How do you grip a protein surface that is crowded with charges and offers only small hydrophobic patches? That is the problem posed by this site on a type II toxin-antitoxin system PemK/MazF family toxin from Micrococcales, where arginines sit among aspartates, threonines and stretches of exposed loop backbone.

The target sequence is: MRAVPNNVAENGDVYRVHRDATLDGDDTKTSRPVVCVSMSPHDPVAWKGLPRITTTSMPGDLPSPATPDMPFTRDGHWTLRFLRAVRKDLTGDPALCSFLGTLSEPAKTEALKYYRGRNGTAAG

The binder is an antibody Fv, which starts as: VH: EVQLEESGPELVRPGTSVKISCKASGYTFIDHDIGWVKQRPGHGFEWIGDIDPDNGLTTNNEKFRGKAILTADTSSSTAYMQLSSLTSEDSAVYFCARINGKYDAMDYWGQGTSVTVSS VL: DIVLTQAAFSNPVTLGASASISCRSSKSLLNFKGKNRLYWYLQKPGQSPQLLIYQGSNRASGAPDRFSGSGSGTDFTLRISRVEAEDVGVYYCAQSFRYPHTFGGGTKLEIK

Predicted starting complex, target first:
């Protein structure tokens, strides 16, 4: 477990996020890994992140294999289908969020492109 | 019928380690965290930590850092807790419990494992 | 750490009467979504704990309807109407509002 000096998520950072730190509806899981893909000063309340799921992949989910650079024991997927809004003021609360690390390249760039491709680099 | 079956009682010497198992049945193992608690007379219940079998991540009480290590084996639907460097303070009944993620409640409990550390 | 305070014993009750058990938290357990992260467990003699009440006031599946929970924030009450012999045991409150999760010291229900 690593302390994060500024307690502020940056794009590519992965947190274990308790559902009580999110603005979203209840989850069947207490917490999930979430990668930050939009830390914007224009949203004073929350940053946006892709949750990691391991159950059913869907076309368009971004693979997240179990690799040595993250502490995951099973293959999974990052998904836009359940984009999370995580409270900025709760990200530094160790009772609700734990920093897991930052995605290495090329996974970090792929996650950010995946999010941005849905939000405005195409006409849709 | 959700069931959590813990391993049997342990009588062990100080300075050794013990590994307690918690075999789950009656539900999909990776869908729920497993929590571990310690019960001693006069000390009530102490939460040790939780493990998410879906990804192997744990949340640990700092009081048990270096003492308790939580793992899970999804192929056998079994969670484990290893206690190391045992002292008389570790003599207790240890419970595993399934956590209902929607409510953060321990809705099903194992039968408890008695650990006795004697010199 | 959040401290949950319970009296060690309830007032003794006659079978069929009502009992109340209190739990006081050192900090509010009400999260920003309006949920109280407070739980009640019963440990009968020689048994594992069983969940009775979740999130302050919701009865767990399998808990008899004579058990009810009330309160919010820092003060919580478990009420048992029509106490039965099988209700003998120790009642614990517990919180999941902040890590480390903590338990009250337990309240032993006595029948006179």
């Amino acid at each position: 477990m690593r302390a994060v000096p500024n307690n502020v998520a940056e794009n590519g950072d992965v947190y274990r996020v308790h559902r009580d730190a999110t603005l979203d509806g209840d989850d069947t899981k207490t917490s999930r890994p979430v990668v930050c893909v939009s830390m914007s000063p224009h949203d004073p309340v929350a940053w946006k992140g892709l949750p990691r799921i391991t159950t059913t992949s869907m076309p368009g989910d971004l693979p997240s294999p179990a690799t040595p650079d993250m502490p995951f024991t099973r293959d999974g997927h990052w998904t836009l289908r359940f984009l999370r809004a995580v409270r900025k003021d709760l990200t530094g609360d160790p009772a609700l969020c734990s920093f897991l690390g930052t995605l290495s390249e090329p996974a970090k760039t792929e996650a950010l492109k995946y999010y941005r491709g849905r939000n405005g680099t195409a006409a849709g | 019928e959700v069931q959590l079956e813990e391993s049997g009682p342990e009588l062990v010497r100080p300075g050794t380690s013990v590994k307690i198992s918690c075999k789950a049945s009656g539900y999909t193992f990776i869908d729920h965290d497993i929590g571990w608690v310690k019960q001693r007379p006069g000390h009530g219940f102490e939460w040790i930590g939780d493990i998410d079998p879906d990804n192997g991540l744990t949340t640990n009480n700092e009081k048990f850092r270096g003492k308790a290590i939580l793992t899970a084996d999804t192929s056998s639907s079994t969670a484990y807790m290893q206690l190391s460097s045992l002292t008389s303070e570790d003599s207790a009944v240890y419970f595993c419990a399934r956590i209902n993620g929607k409510y953060d409640a321990m809705d099903y409990w194992g039968q408890g494992t008695s650990v006795t550390v004697s010199s | 750490d959040i401290v949950l305070t319970q009296a060690a014993f309830s007032n003794p009750v006659t079978l069929g009467a009502s009992a109340s058990i209190s739990c006081r938290s050192s900090k509010s357990l009400l999260n920003f979504k309006g949920k109280n992260r407070l739980y009640w467990y019963l440990q009968k003699p020689g048994q594992s704990p069983q969940l009775l009440i979740y999130q302050g006031s919701n009865r767990a599946s399998g808990a008899p309807d004579r058990f009810s929970g009330s309160g919010s924030g820092t003060d919580f009450t478990l009420r048992i109407s029509r106490v039965e012999a099988e209700d003998v045991g120790v009642y614990y409150c517990a919180q999941s509002f902040r890590y480390p999760h903590t338990f009250g010291g337990g309240t032993k229900l006595e029948i006179k």

Binder residues carry H: or L: for the heavy or light chain, and target residues have no prefix. Numbering runs sequentially along each chain. Every structure and binding effect here is predicted, and none is measured. In each trial, a script makes changes to the running best.

## Trial 1: H:D52Y and H:T59Y

In CDR-H2, H:D52 forms a salt bridge with K29, and H:T59 hydrogen-bonds to R16. What's the likely effect of turning both into tyrosine?

Likely a loss in binding, so the starting design stays. The variant has no reliable pose to inspect. Removing the charge that pairs with K29 could hurt, as could crowding two rings into the loop, but the changes can't be judged separately.

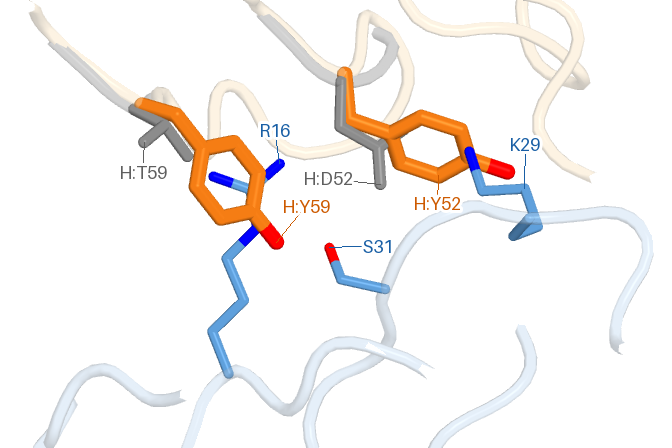
H:D52Y and H:T59Y laid onto the earlier pose, with old side chains gray, new ones orange, and target residues R16, K29 and S31 blue. Each close-up shows one of several predicted models, with close polar atoms joined by dashes; only those that persist from model to model count as bonds in the text.

## Trial 2: H:D104E and L:K33S

H:D104 in CDR-H3 hydrogen-bonds to the target's H18 and T30, while L:K33 in CDR-L1 bonds to the backbone of R19, T22 and D24. Does lengthening the acid to glutamate and trimming the lysine to serine reduce affinity?

Yes, predicted affinity falls, and neither change is kept. No dependable pose emerges. Glutamate may overshoot its partners, or serine may be too short to reach the target's backbone.

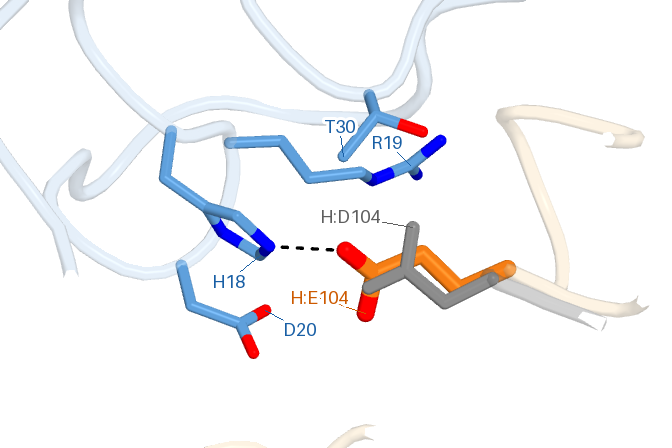
H:D104E beside target residues H18, R19, D20 and T30.

## Trial 3: H:Y103H

H:Y103 in CDR-H3 only grazes R19. Would histidine here hold the target more firmly than the running best does?

Yes, more firmly in the prediction, and H:Y103H is carried forward. The histidine makes no lasting contact with the target, and a salt bridge between L:R98 and D93 disappears, so the contacts don't explain the gain.

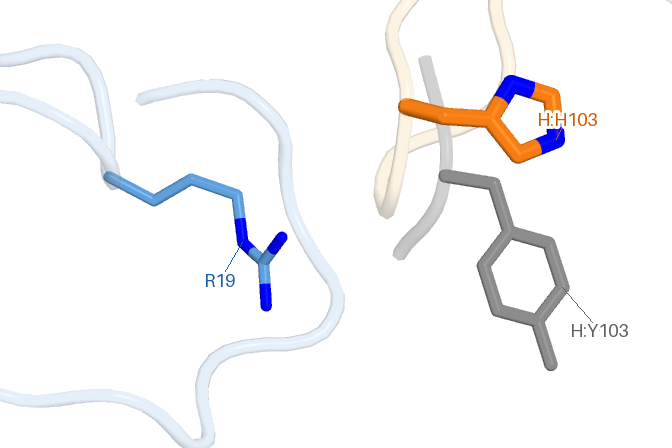
H:Y103H shown with the target's R19.

## Trial 4: H:N55Y and H:D104H

H:N55 in CDR-H2 makes backbone hydrogen bonds with T73, and H:D104 bonds to the target's H18 and T30. Does placing tyrosine at the first position and histidine at the second compromise recognition?

Yes, predicted recognition suffers badly, and both are dropped. The pose shifts. The tyrosine keeps the T73 bonds, adds others to R32 and the R52 backbone, and lies against P33, R52 and T54. The histidine engages R19 and the loop from D27 to K29.

Meanwhile, the bonds to H18 and T30 vanish, along with the H:D33 salt bridge to R16 and the H:L57 contact with F72. The new contacts probably fail to repay what is lost, though neither change can be blamed alone.

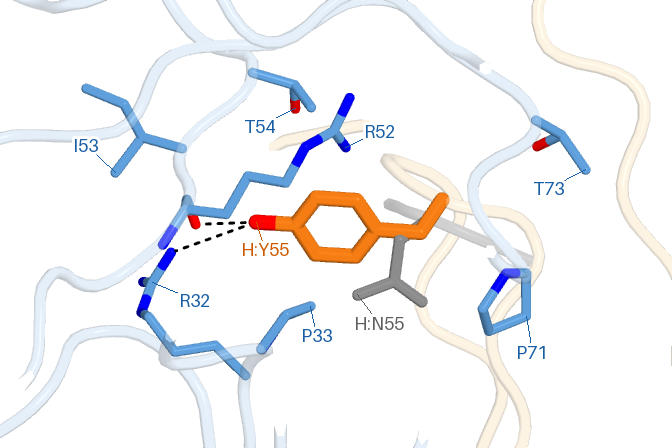
H:N55Y among target residues including R32, P33, R52, T54 and T73.

## Trial 5: H:T58D

H:T58 in CDR-H2 makes only glancing contact with R16. Does aspartate here compromise binding relative to the running best?

No, predicted binding is about the same, and threonine stays. The aspartate also just brushes R16, which suggests that an opposite charge earns little unless it is placed to pair.

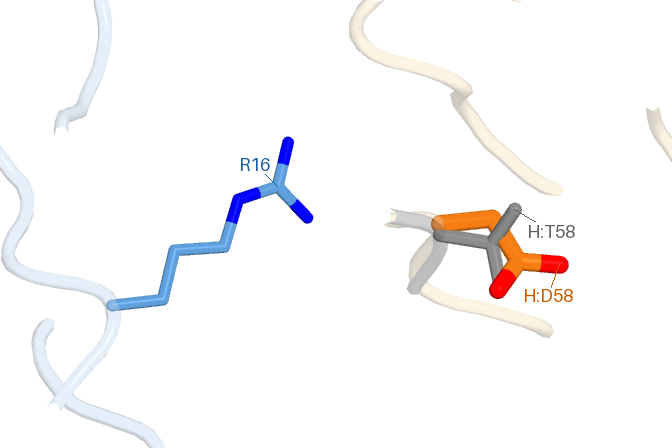
H:T58D near the target's R16.

## Trial 6: H:K102E

H:K102 in CDR-H3 hydrogen-bonds to R19 through its backbone. What's the likely effect of reversing its charge with glutamate?

Likely a large loss in binding, so lysine stays. An acid near an arginine sounds attractive, but the existing bond belongs to the backbone, and the side chain need not face R19. With no trustworthy pose, the cause remains open.

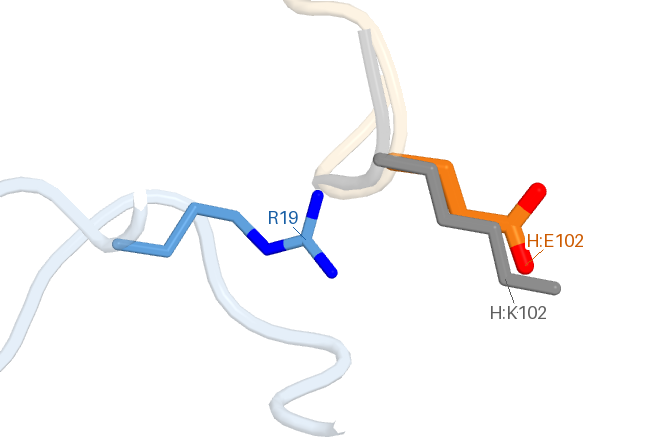
H:K102E laid onto the earlier pose, with the target's R19.

## Trial 7: H:L57W and H:K102R

H:L57 in CDR-H2 nestles among R16, P71, F72 and the target's L100, while H:K102 offers its backbone to R19. Does swapping in tryptophan and arginine, respectively, reduce affinity?

Yes, predicted affinity drops sharply, and the pair is discarded. The pose is uncertain. Tryptophan may be too bulky for a patch that leucine already fills, although the arginine could also contribute.

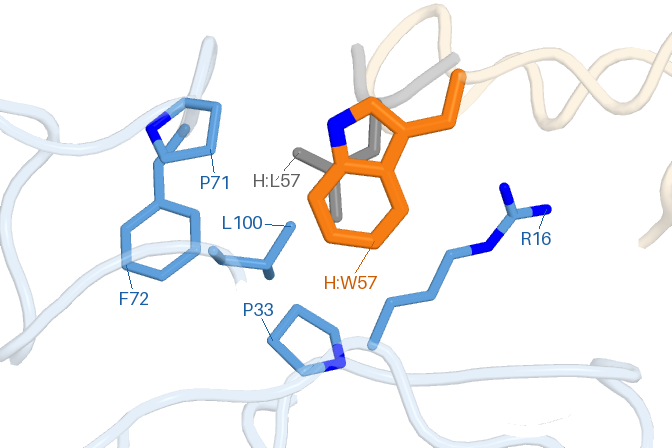
H:L57W with target residues R16, P33, P71, F72 and L100.

## Trial 8: H:G101R

H:G101 in CDR-H3 also uses its backbone to bond with R19. Would arginine here leave the target more firmly bound?

No, it is predicted to be far less firmly bound, and glycine stays. There is no convincing pose, but a long, positive side chain plausibly fits poorly so near R19 and K29. The loop may also need glycine's backbone freedom.

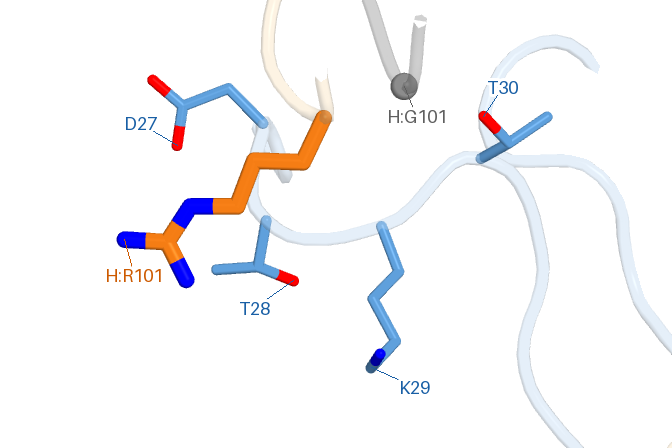
H:G101R beside target residues D27, T28, K29 and T30.

## Trial 9: L:F32W

L:F32 in CDR-L1 rests against D20, R87 and the target's L90. Does enlarging it to tryptophan compromise recognition?

No, predicted recognition improves, and L:F32W joins H:Y103H in the running best. Tryptophan keeps the same packing partners and adds a hydrogen bond to the D20 backbone. The likely advantage is that its indole supplies both a broad aromatic face and an NH donor, which phenylalanine lacks.

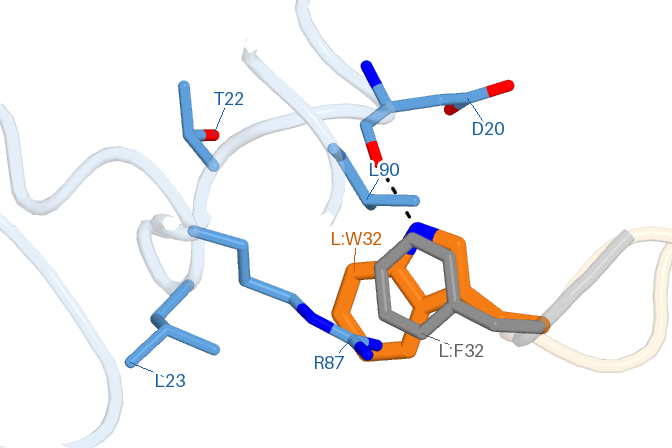
L:F32W with target residues D20, T22, L23, R87 and L90.

## Trial 10: H:G101Q

This trial returns to H:G101 and its backbone bond with R19. Does uncharged glutamine compromise binding relative to the running best?

Yes, modelled binding is much worse, so glycine remains. Glutamine preserves the R19 bond and leans on T28. Despite some new light-chain contacts, H:D104 loses its bond to the target's H18, and L:W32 loses its packing against D20 and L90. Since arginine and glutamine both fare badly, bulk or lost flexibility is a likelier explanation than charge alone.

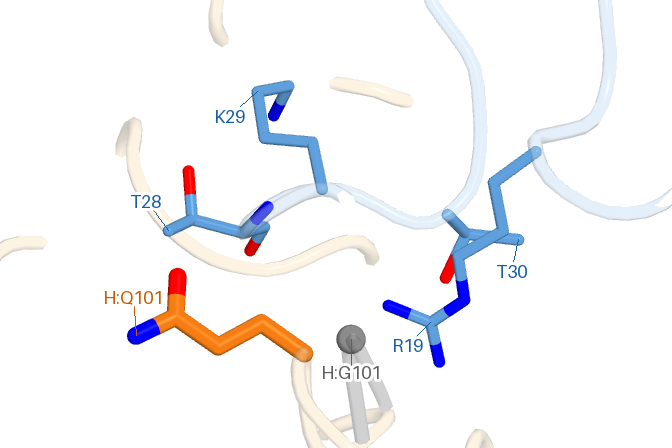
H:G101Q near target residues R19, T28, K29 and T30.

## Trial 11: H:G56L and L:W32H

H:G56 in CDR-H2 bonds to T73 through its backbone, and L:W32 contacts the target's D20, R87 and L90. What's the likely effect of replacing the glycine with leucine and the tryptophan with histidine?

Likely a steep loss in binding, and neither is adopted. No pose can be trusted here. Leucine might distort the loop beside T73, and histidine's smaller ring might cover its patch poorly, but this trial can't tell the two apart.

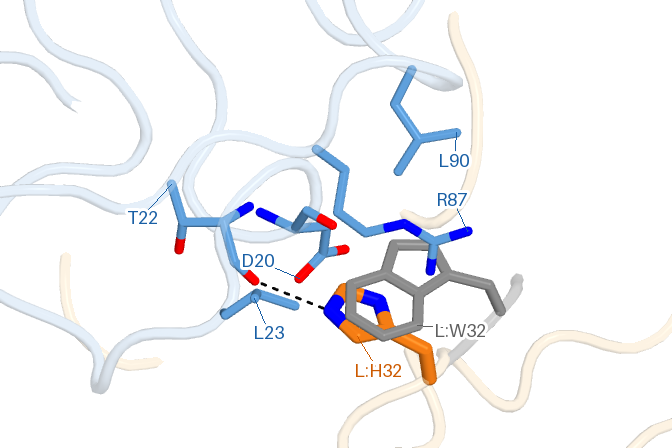
L:W32H with target residues D20, T22, L23, R87 and L90.

## Trial 12: H:N55V

H:N55 pairs backbone to backbone with T73. Does changing it to valine reduce affinity?

Yes, computed affinity falls a long way, so asparagine stays. Valine touches P33 and F72, but the T73 bonds are gone. Its neighbors suffer too: H:D54 loses its backbone bond to R74, H:G56 its bond to T73, and H:L57 its contact with F72. Valine branches close to the backbone and probably disfavors the shape this loop needs. Tyrosine, which lacks that branch, keeps the T73 bonds in trial 4, albeit in a variant that also fares poorly.

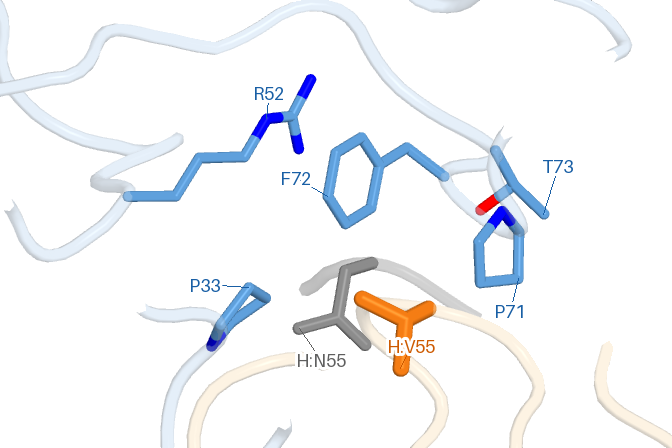
H:N55V among target residues P33, R52, P71, F72 and T73.

## Trial 13: H:T59S and H:N100V

H:T59 hydrogen-bonds to R16, while H:N100 in CDR-H3 scarcely reaches T30. Would serine and valine, respectively, hold the target more firmly?

No, about as firmly by prediction, and the running best is unchanged. Serine keeps the R16 bond, presumably through its hydroxyl, and valine stays at the fringe of T30. R19 loses its links to H:G101 and H:D104, but also escapes the nearby positive charge of L:R37, so these effects may cancel.

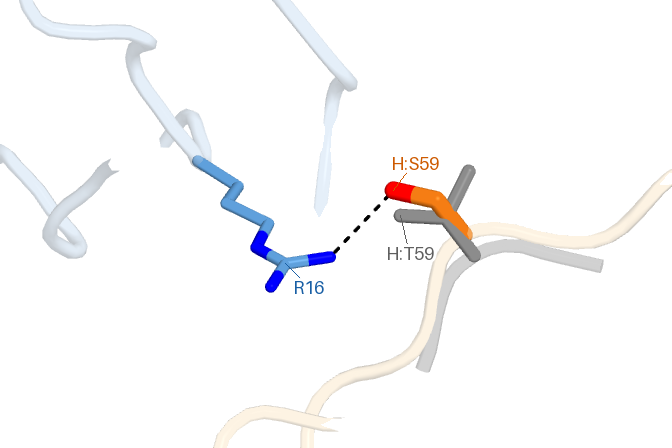
H:T59S beside the target's R16.

## Trial 14: H:A105G and L:Y99L

H:A105 in CDR-H3 has no persistent target contact, and L:Y99 in CDR-L3 sits against P94 and A95. Does changing them to glycine and leucine compromise binding relative to the running best?

No, it's a predicted improvement, and both are kept. Leucine covers the same residues, glycine stays clear of the target, and L:W32 gains contact with T22. An aliphatic side chain may suit this small nonpolar patch, or glycine may let CDR-H3 settle differently. The credit can't be assigned to either alone.

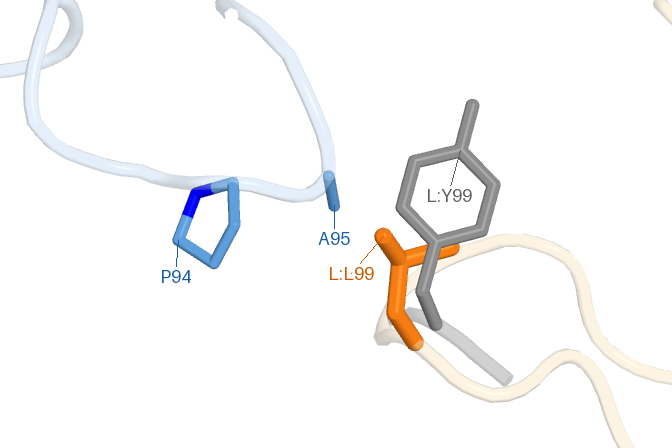
L:Y99L with target residues P94 and A95.

## What this target wants

The overall best design carries H:Y103H, H:A105G, L:F32W and L:Y99L. It has a confidently modelled interface and is predicted to bind far better than the start.

Its sequence is: VH: EVQLEESGPELVRPGTSVKISCKASGYTFIDHDIGWVKQRPGHGFEWIGDIDPDNGLTTNNEKFRGKAILTADTSSSTAYMQLSSLTSEDSAVYFCARINGKHDGMDYWGQGTSVTVSS VL: DIVLTQAAFSNPVTLGASASISCRSSKSLLNWKGKNRLYWYLQKPGQSPQLLIYQGSNRASGAPDRFSGSGSGTDFTLRISRVEAEDVGVYYCAQSFRLPHTFGGGTKLEIK

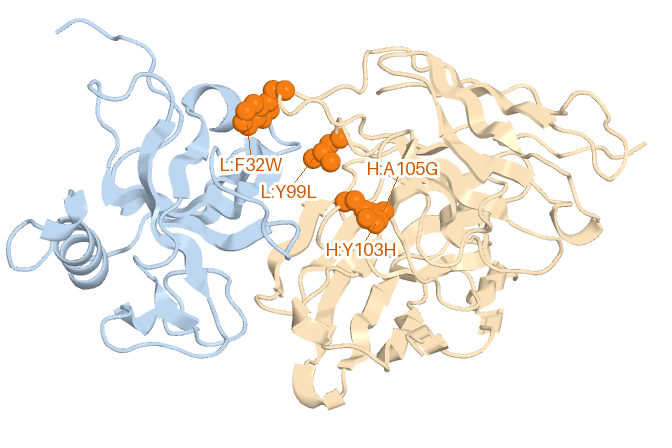
The whole final complex, with the target pale blue, the binder pale orange, and side chains that differ from the start as orange spheres.

The predictions favor keeping the heavy chain's polar network, with aspartates at H:D33, H:D52 and H:D54 facing R16, K29 and R74, and H:D104 meeting the target's H18, R19 and T30. That advice rests mainly on contacts, since none of these acids is changed alone. They also favor H:N55 and H:G56 along T73, a medium-sized hydrophobe at H:L57, and a small hydroxyl side chain at H:T59.

On the light chain, the clearest predicted preference is for a large aromatic that can donate a hydrogen bond, as L:W32 does, with L:K33 reaching the target's backbone beside it. L:L99 is favored in combination with H:G105, and H:H103 helps for reasons the contacts don't reveal.

The predictions argue most directly against long side chains at H:G101, glutamate at H:K102 and valine at H:N55. Paired changes also caution against added bulk in CDR-H2, where preserving the existing fit appears to matter more than making new contacts.